Designing a minibinder for a YbaB/EbfC family protein

The target is a YbaB/EbfC family DNA-binding protein from Buchananella hordeovulneris. Its site is largely helical, with hydrophobic and charged side chains facing the two helices of a 64-residue binder. All structures and outcomes here are computed, so every statement about binding is a prediction, not a measurement.

Target sequence: MNTDPFESLRAATSAHIAAWAEQAQEKARRDQELAARIQTLSAQVSSPCGQVHVTTNANGIPTNLQLEDEALRLAPAELAALILRTIQQAGVQVGQRVKELVTEAWGEEHPDARRTSAAVDAFLAGPTPQPEPTKPSGPRRPWDGPQVLRPRERRNHV

Starting binder: MSLKREEKKKILQAMLKRLRKDLKKVDKSPHQNISDIILEIILKDQMKDVKKFMKEEEKKEELE

Predicted structure:
Amino acid sequence: MNTDPFESLRAATSAHIAAWAEQAQEKARRDQELAARIQTLSAQVSSPCGQVHVTTNANGIPTNLQLEDEALRLAPAELAALILRTIQQAGVQVGQRVKELVTEAWGEEHPDARRTSAAVDAFLAGPTPQPEPTKPSGPRRPWDGPQVLRPRERRNHV
Amino acid sequence: MSLKREEKKKILQAMLKRLRKDLKKVDKSPHQNISDIILEIILKDQMKDVKKFMKEEEKKEELE
């Protein structure tokens, strides 16, 4: 039996410590189950007229695409745009399902529920935000190390 | 049958070390999937709980 630190602490004979460890392990178990449930999510979305059907996995990546005969009457550029919009809608639906699972598991007022919602939205929002083009930061130069500049702060805003 | 002060501290520090290791594995590939984002938040919360418990236990030991 490999030593799980939570199990080791529970083996301690103090009732106070054992009770804390048991509660911590149960919380950890529930939280791991939440993560596992989210990992298996999928979403199915149809375009407004039902011409395009998209299934995505938990990360909003398409795993199935179905086109009705009516979709083939669209011009190619028009059909491509519809497919892309439908994929984006499926990503939104995945995000909503994640938020629902988090709320179900933690409650709406849990301190991390808002942080989770924001992180999920950022992940599913499409293009990665561009990093600020600033001075070269801690990239590993073989010999210079990161350049650290302490700006002189001017607190006198007008 | 209380746990010796040093052994309790050692066990709690081992718990933190394991949680940091697990967090490092999740953080290896940011933006790989939503479940990793959730797991990162979970692990940080668990670390906070252990640190809080360690601080509370240290305080009790000072009063003894």
């Amino acid at each position: 039996m490999n030593t799980d630190p939570f199990e080791s602490l529970r083996a301690a004979t103090s009732a106070h410590i054992a009770a804390w460890a048991e509660q911590a392990q149960e919380k950890a178990r529930r939280d791991q189950e939440l993560a596992a449930r989210i990992q298996t999510l999928s979403a199915q979305v149809s375009s407004p007229c039902g011409q395009v059907h998209v299934t995505t996995n938990a990360n909003g990546i398409p795993t199935n695409l179905q086109l009705e005969d009516e979709a083939l009457r669209l011009a190619p550029a028009e059909l491509a745009a519809l497919i892309l919009r439908t994929i984006q809608q499926a990503g939104v639906q995945v995000g909503q399902r994640v938020k629902e699972l988090v709320t179900e598991a933690w409650g709406e007022e849990h301190p991390d529920a808002r942080r989770t919602s924001a992180a999920v939205d950022a992940f599913l929002a499409g293009p990665t935000p561009q990093p600020e083009p600033t001075k070269p930061s801690g990239p590993r130069r073989p010999w210079d190390g990161p350049q650290v500049l302490r700006p002189r702060e001017r607190r006198n805003h007008v | 049958m209380s746990l010796k002060r040093e052994e309790k501290k050692k066990i709690l520090q081992a718990m933190l070390k394991r949680l940091r290791k697990d967090l490092k594995k999740v953080d290896k590939s940011p933006h790989q999937n939503i479940s990793d984002i959730i797991l990162e938040i979970i692990l940080k919360d668990q670390m906070k709980d252990v640190k809080k418990f360690m601080k509370e236990e240290e305080k009790k030991e000072e009063l003894e």

Each candidate is compared with the parent, the best design so far. Substitutions, and the residues they replace, always belong to the binder.

1. Problem: Gln32 grazes target Asn59 and Phe123, Phe53 rests against target His16, Ile17 and Trp20, and Lys60 hydrogen-bonds to that histidine. What do Q32A, F53I and K60E do? Solution: The candidate is far less likely to bind, by the model, and has no reliable placement. Altering both partners of target His16 may be costly, but the substitutions cannot be separated.

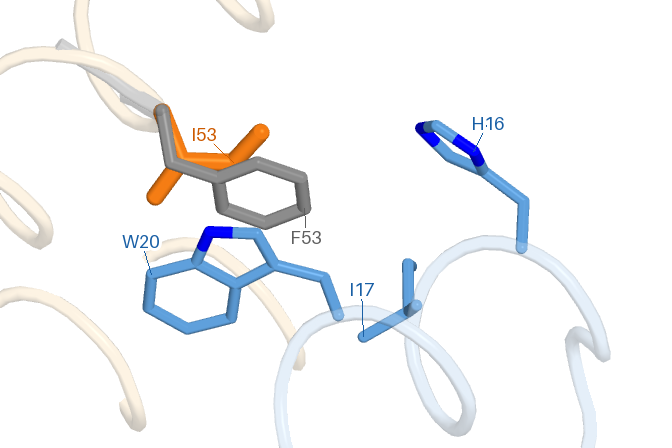
F53I, overlaid on the parent's pose near target His16, Ile17 and Trp20, with the old side chain gray, the new one orange and target residues blue. In every panel, a dashed line is a polar contact in that particular model; only those that persist from model to model count as bonds in the text.

2. Problem: Met15 lies against target Pro5, Phe6, Leu9 and Trp20, Arg18 against target Pro5, and Phe53 against target His16, Ile17 and Trp20. How do M15R, R18I and F53Y fare? Solution: Predicted binding is much weaker, and no dependable pose emerges. Putting a charge into the hydrophobic surroundings of Met15 is a plausible cause.

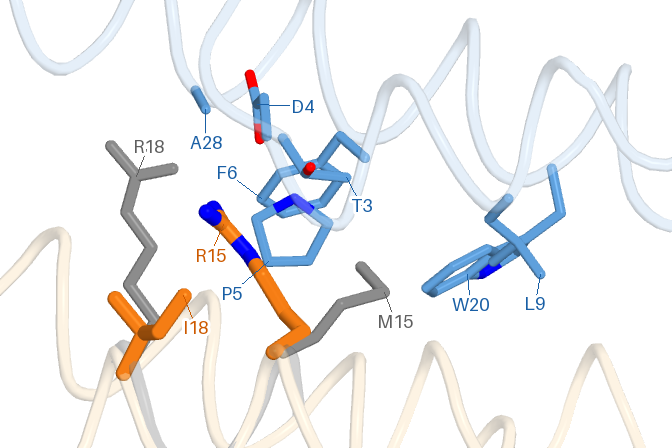
M15R and R18I, overlaid on the parent's pose near target Pro5, Phe6, Leu9 and Trp20.

3. Problem: Ile11 contacts target Leu9, and Ile37 contacts target Phe123. What follows from I11A and I37L? Solution: The pair is predicted to impair binding, and the binder's position becomes uncertain. Alanine offers less hydrophobic surface and leucine branches differently, so either could loosen the fit.

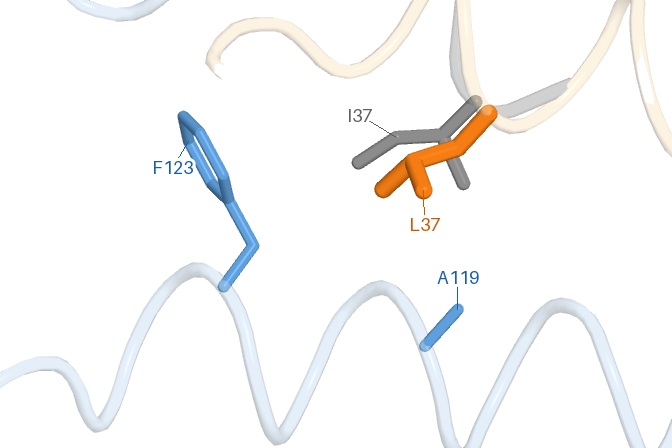
I37L beside target Ala119 and Phe123.

4. Problem: Ile34 sits among target Val98, Val120, Phe123 and Leu124, with a backbone hydrogen bond to target Asn59, while Leu39 brushes target Gln32. What about I34Y with L39N? Solution: They are predicted to be harmless, without a gain, so the parent stays. Tyr34 gives up target Asn59 and Leu124 but reaches target Val94 and Gly95 and hydrogen-bonds to the backbone of target Gly91. Asn39 skims target Ala35. The gains and losses may cancel.

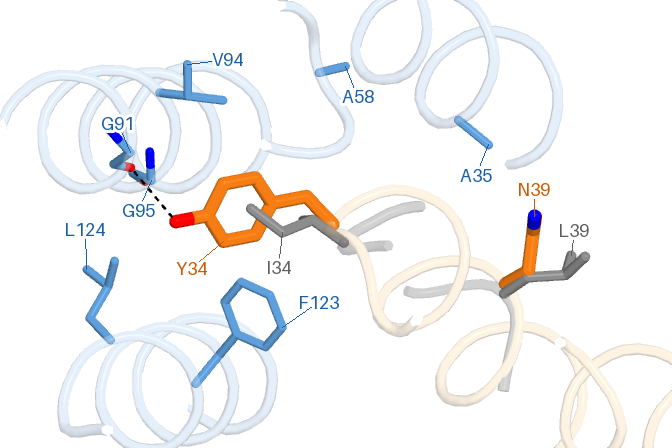
I34Y and L39N near target Ala35, Gly91, Val94, Gly95 and Phe123.

5. Problem: Arg18 touches target Pro5, and Val50 touches target Trp20. What happens with R18S and V50Y? Solution: Predicted binding is weaker. Ser18 makes no lasting contact, and although Tyr50 still meets target Trp20, the binder shifts and its Met15 loses that ring. The bulky tyrosine may crowd a surface that several binder residues share.

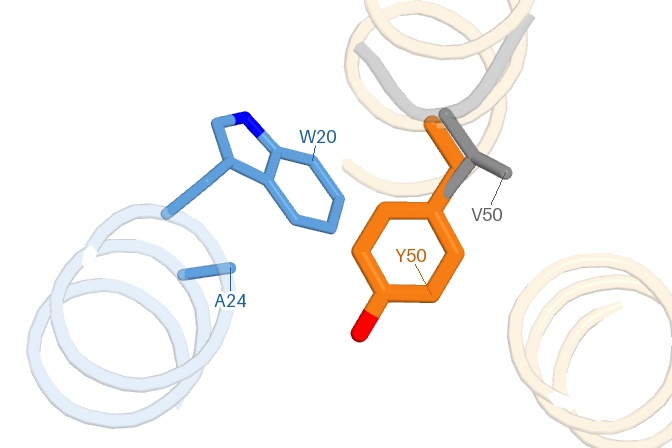
V50Y beside target Trp20 and Ala24.

6. Problem: Leu3 has no regular partner, Ile38 nestles against target Ile38 and Thr116, and Gln46 lightly meets target Ala28 and Asp31. What is the effect of L3I, I38W and Q46W? Solution: The set is predicted to be very harmful, leaving no credible pose. Tryptophan may be too large for the space at binder position 38, though position 46 could also contribute.

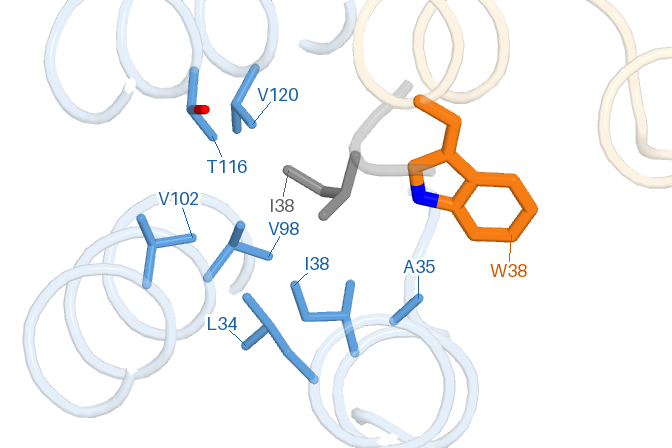
I38W, overlaid on the parent's pose among target Leu34, Ile38, Val102 and Thr116.

7. Problem: Asn33 grazes target Asn59 and Phe123, and Ser35 contacts target Gln39. How do N33A and S35F compare with the parent? Solution: The candidate is less likely to bind, by the model. Ala33 keeps the same faint contacts, Phe35 adds target Ala35, and binder Asp49 gains a salt bridge to target Lys27. These contacts do not explain the decline.

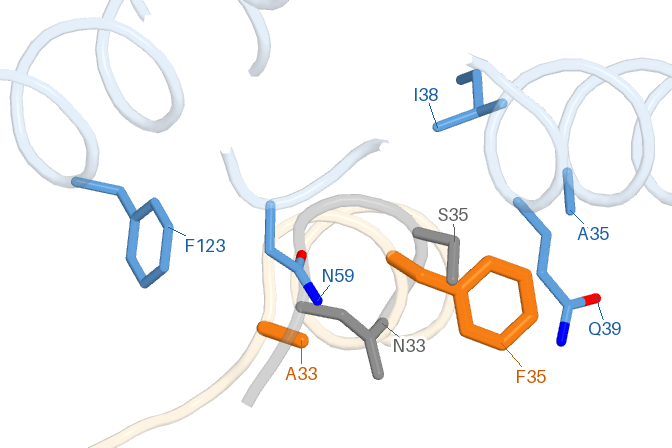
S35F and N33A near target Ala35, Gln39, Asn59 and Phe123.

8. Problem: Leu39 brushes target Gln32, while Glu57 and Lys60 both hydrogen-bond to target His16. What do L39I, E57R and K60V change? Solution: Together they are predicted to impair binding. Ile39 only skims target Gln39, Arg57 only skims target Ile17, and Val60 has no steady partner. Losing the hydrogen bonds to the histidine is the likely cost.

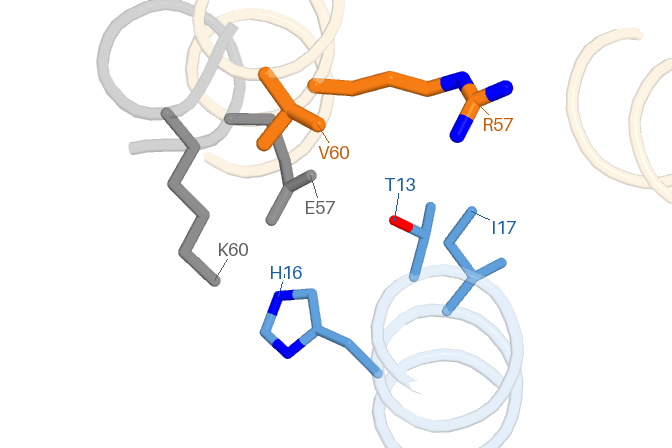
E57R and K60V near target Thr13, His16 and Ile17.

9. Problem: Lys8 lies against target Ile17, and Ile34 occupies the hydrophobic patch around target Val120 and Phe123. What comes of K8I and I34V? Solution: Predicted binding is stronger, and this candidate becomes the parent. Ile8 touches target Leu9 as well as Ile17. Val34 retains target Val120, Phe123 and the backbone bond to Asn59. Binder Ile11 also reaches target Pro5, and binder Asp49 pairs with target Lys27. Replacing a charge with a hydrophobic side chain probably suits the first helix's surroundings, but neither substitution is tested alone.

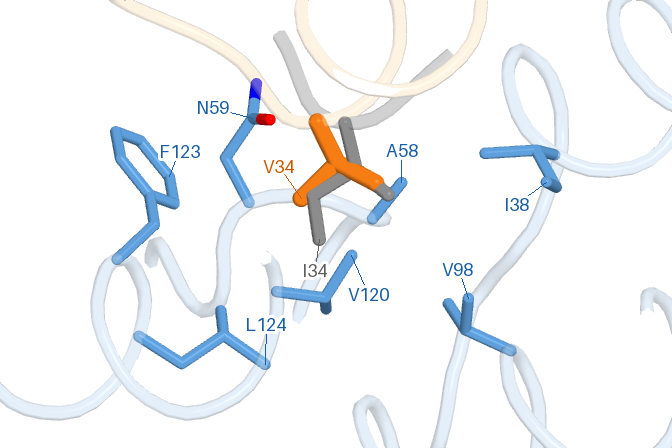
I34V among target Asn59, Val98, Val120, Phe123 and Leu124.

10. Problem: Leu12 contacts target Trp20, Ile41 contacts target Trp106, Asp112 and Thr116, and Gln46 hydrogen-bonds to target Asp31. How do L12I, I41F and Q46R fare? Solution: They are predicted to be harmful. Phe41 trades target Asp112 for Arg115, and Arg46 touches target Phe6 and forms a salt bridge to target Asp31. However, Ile12 loses target Trp20 and binder Phe53 loses target His16, which may outweigh the additions.

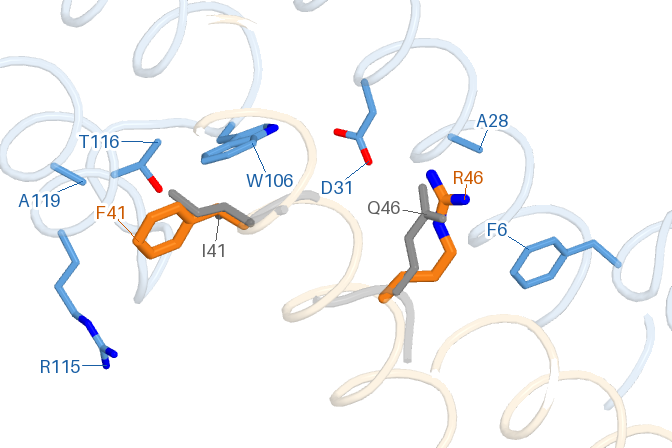
I41F and Q46R near target Phe6, Asp31, Trp106, Arg115 and Thr116.

11. Problem: Lys4 has no regular partner, Asn33 grazes target Asn59 and Phe123, and Ser35 now only brushes target Ile38 and Gln39. What do K4E, N33S and S35M do? Solution: They are predicted to improve binding, and all three pass into the new parent. Glu4 stays free and Ser33 keeps the light contacts, while Met35 settles against target Ala35, Ile38 and Gln39. Binder Ile38 also gains target Leu34. Flexible methionine may fit where the rigid phenylalanine of candidate 7 does not, although the accompanying substitutions differ.

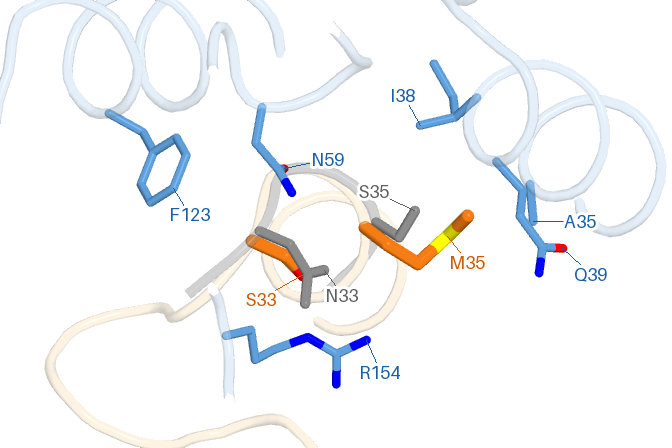
S35M and N33S near target Ala35, Ile38, Gln39, Asn59 and Phe123.

12. Problem: Ile11 touches target Pro5 and Leu9, while Val34 touches target Val120, Phe123 and Leu124 and bonds through its backbone to target Asn59. What follows from I11F and V34I? Solution: Predicted binding is weaker. The pose shifts, and Phe11 meets target Val148 and Leu149 instead. Ile34 stays in its patch, but binder Ile8, Ile37 and Ile38 lose target Leu9, Val120 and Leu34, respectively. The added bulk may unseat both helices.

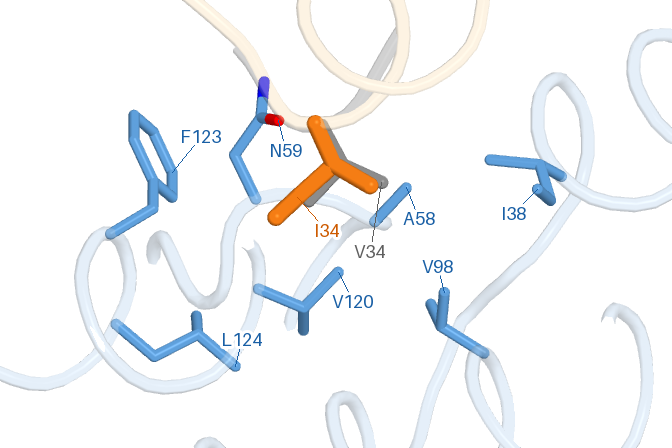
V34I, with the parent overlaid on the new pose, near target Asn59, Val98, Val120 and Phe123.

13. Problem: Glu7 and Lys10 make no steady contact, while Phe53 rests against target His16, Ile17 and Trp20. What about E7S, K10R and F53Q? Solution: Predicted binding is essentially unchanged, and the parent stays. Ser7 and Arg10 remain free. Gln53 keeps target Ile17 and Trp20, and binder Lys60 leans against target His16, perhaps compensating for the missing ring.

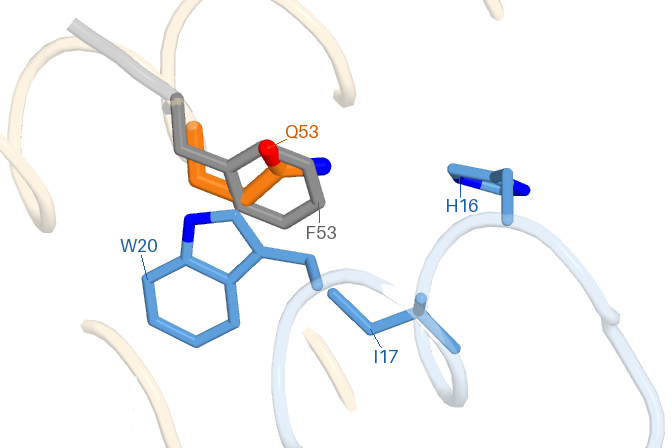
F53Q beside target His16, Ile17 and Trp20.

14. Problem: Val34 sits by target Val120, Phe123 and Leu124, Val50 touches target Trp20, and Glu57 lies against and hydrogen-bonds to target His16. What happens with V34M, V50P and E57D? Solution: The model finds this candidate much less likely to bind and cannot place it reliably. Proline is the leading suspect because it disrupts helical hydrogen bonding, though the shorter aspartate could also miss the histidine.

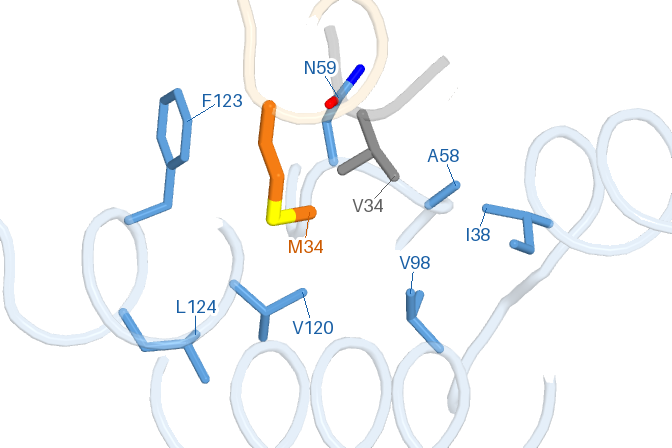
V34M near target Asn59, Val120, Phe123 and Leu124.

15. Problem: Lys52 has no regular partner, and Phe53 contacts target His16, Ile17 and Trp20. How does K52E with F53Q compare? Solution: The pair is predicted to be harmless but no help, and is not kept. Glu52 stays free, while Gln53 and binder Lys60 behave as in candidate 13. An aromatic ring appears dispensable at binder position 53.

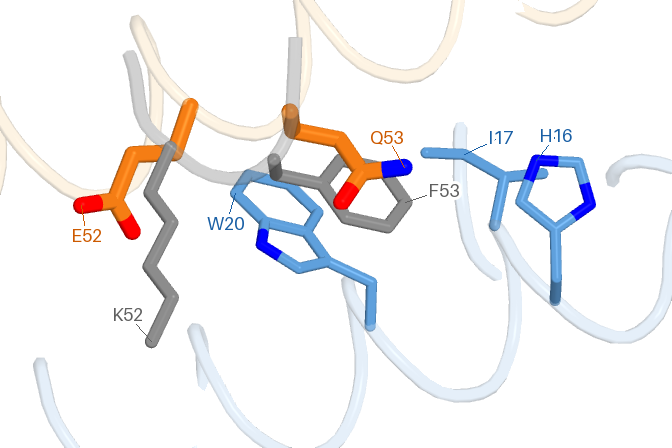
F53Q and K52E near target His16, Ile17 and Trp20.

16. Problem: Asp45 forms a salt bridge with target Lys27 but lies near the like-charged target Asp112, and Lys60 hydrogen-bonds to target His16. What do D45T and K60L do? Solution: They are predicted to impair binding severely. Thr45 hydrogen-bonds to target Asp112 but gives up the salt bridge, and Leu60 only grazes the histidine. Relieving the repulsion apparently cannot repay these polar losses.

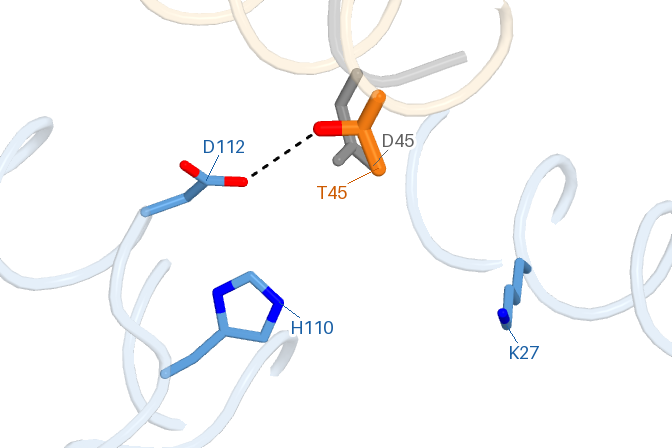
D45T near target Lys27, His110 and Asp112.

17. Problem: Met1 makes no steady contact, Ile41 lies against target Trp106, Asp112 and Thr116, and Gln46 hydrogen-bonds to target Asp31. What comes of M1V, I41T and Q46S? Solution: Predicted binding is far weaker, with no trustworthy pose. Threonine offers less hydrophobic surface, and serine may be too short to reach the aspartate; either could matter.

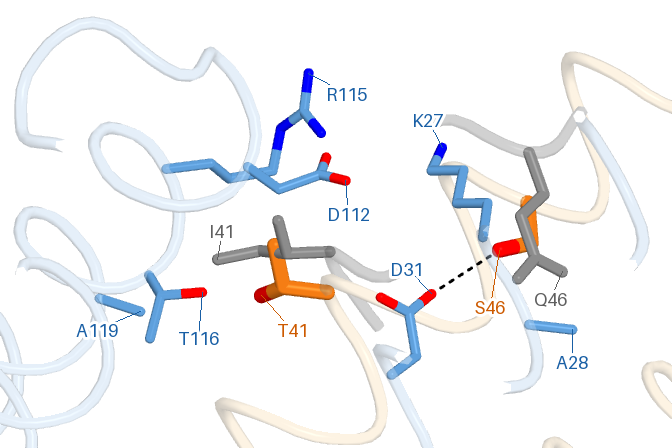
I41T and Q46S near target Asp31, Asp112, Arg115 and Thr116.

18. Problem: Leu3 is free, Ile41 contacts target Trp106, Asp112 and Thr116, and Phe53 contacts target His16, Ile17 and Trp20. How do L3P, I41Y and F53Q fare? Solution: The candidate is about as likely to bind as the parent, by the model, and does not replace it. Pro3 stays free, Tyr41 exchanges target Trp106 for Arg115, and Gln53 keeps target Ile17 and Trp20. Binder Lys60 touches target His16 without its hydrogen bond. Binder position 41 seems to have room for a ring, so candidate 10 may suffer for other reasons.

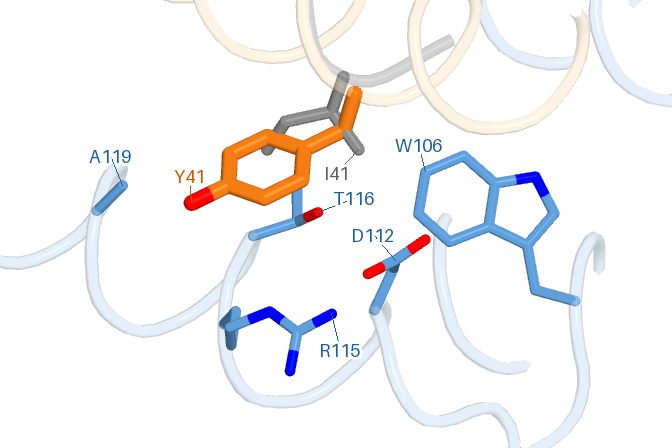
I41Y near target Trp106, Asp112, Arg115 and Thr116.

19. Problem: Gln46 hydrogen-bonds to target Asp31, and Lys48 has no regular partner. What is the effect of Q46R and K48R? Solution: Predicted binding holds about level, so the parent stays. Arg46 forms a salt bridge with target Asp31 and Arg48 with target Asp112, but Arg48 also approaches the positive target Arg115. That repulsion, and the cost of shedding water from charged groups, may offset the new pairs.

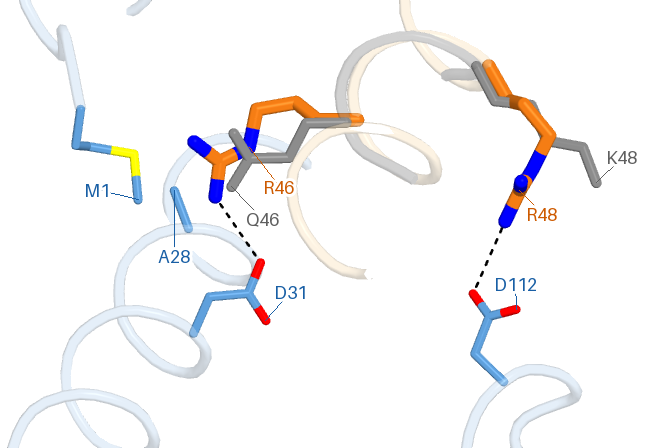
Q46R and K48R near target Asp31 and Asp112.

The best design is candidate 11, carrying K4E, K8I, N33S, I34V and S35M. Its modelled interface is confident, and its predicted binding is far stronger than that of the starting binder.

Final binder: MSLEREEIKKILQAMLKRLRKDLKKVDKSPHQSVMDIILEIILKDQMKDVKKFMKEEEKKEELE

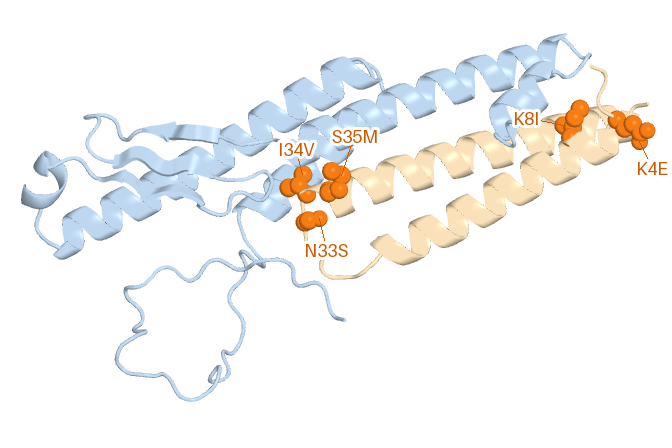
The final complex, with the target pale blue, the binder pale orange and side chains that differ from the start as orange spheres.

The predictions favor moderately sized hydrophobic side chains along both binder helices. In the first, Ile8, Ile11, Leu12 and Met15 cover target Pro5, Phe6, Leu9, Ile17 and Trp20. In the second, Val34 and Ile37 meet the patch around target Val120 and Phe123, Met35 and Ile38 meet target Ile38, Ile41 and Ile42 meet target Trp106, and Val50 and Phe53 meet target Trp20. Tyrosine at binder position 34 or 41 and glutamine at 53 appear tolerated.

They also favor keeping the polar partners: binder Asp45 and Asp49 for target Lys27, glutamine or arginine at binder position 46 for target Asp31, and binder Glu57 and Lys60 for target His16. Further salt bridges bring no clear predicted gain. Because substitutions come in groups, the cautions are inferences: avoid large rings at binder positions 11, 35, 38 and 50, a charge at 15, small side chains at 11, 41 and 46, and proline within the second helix.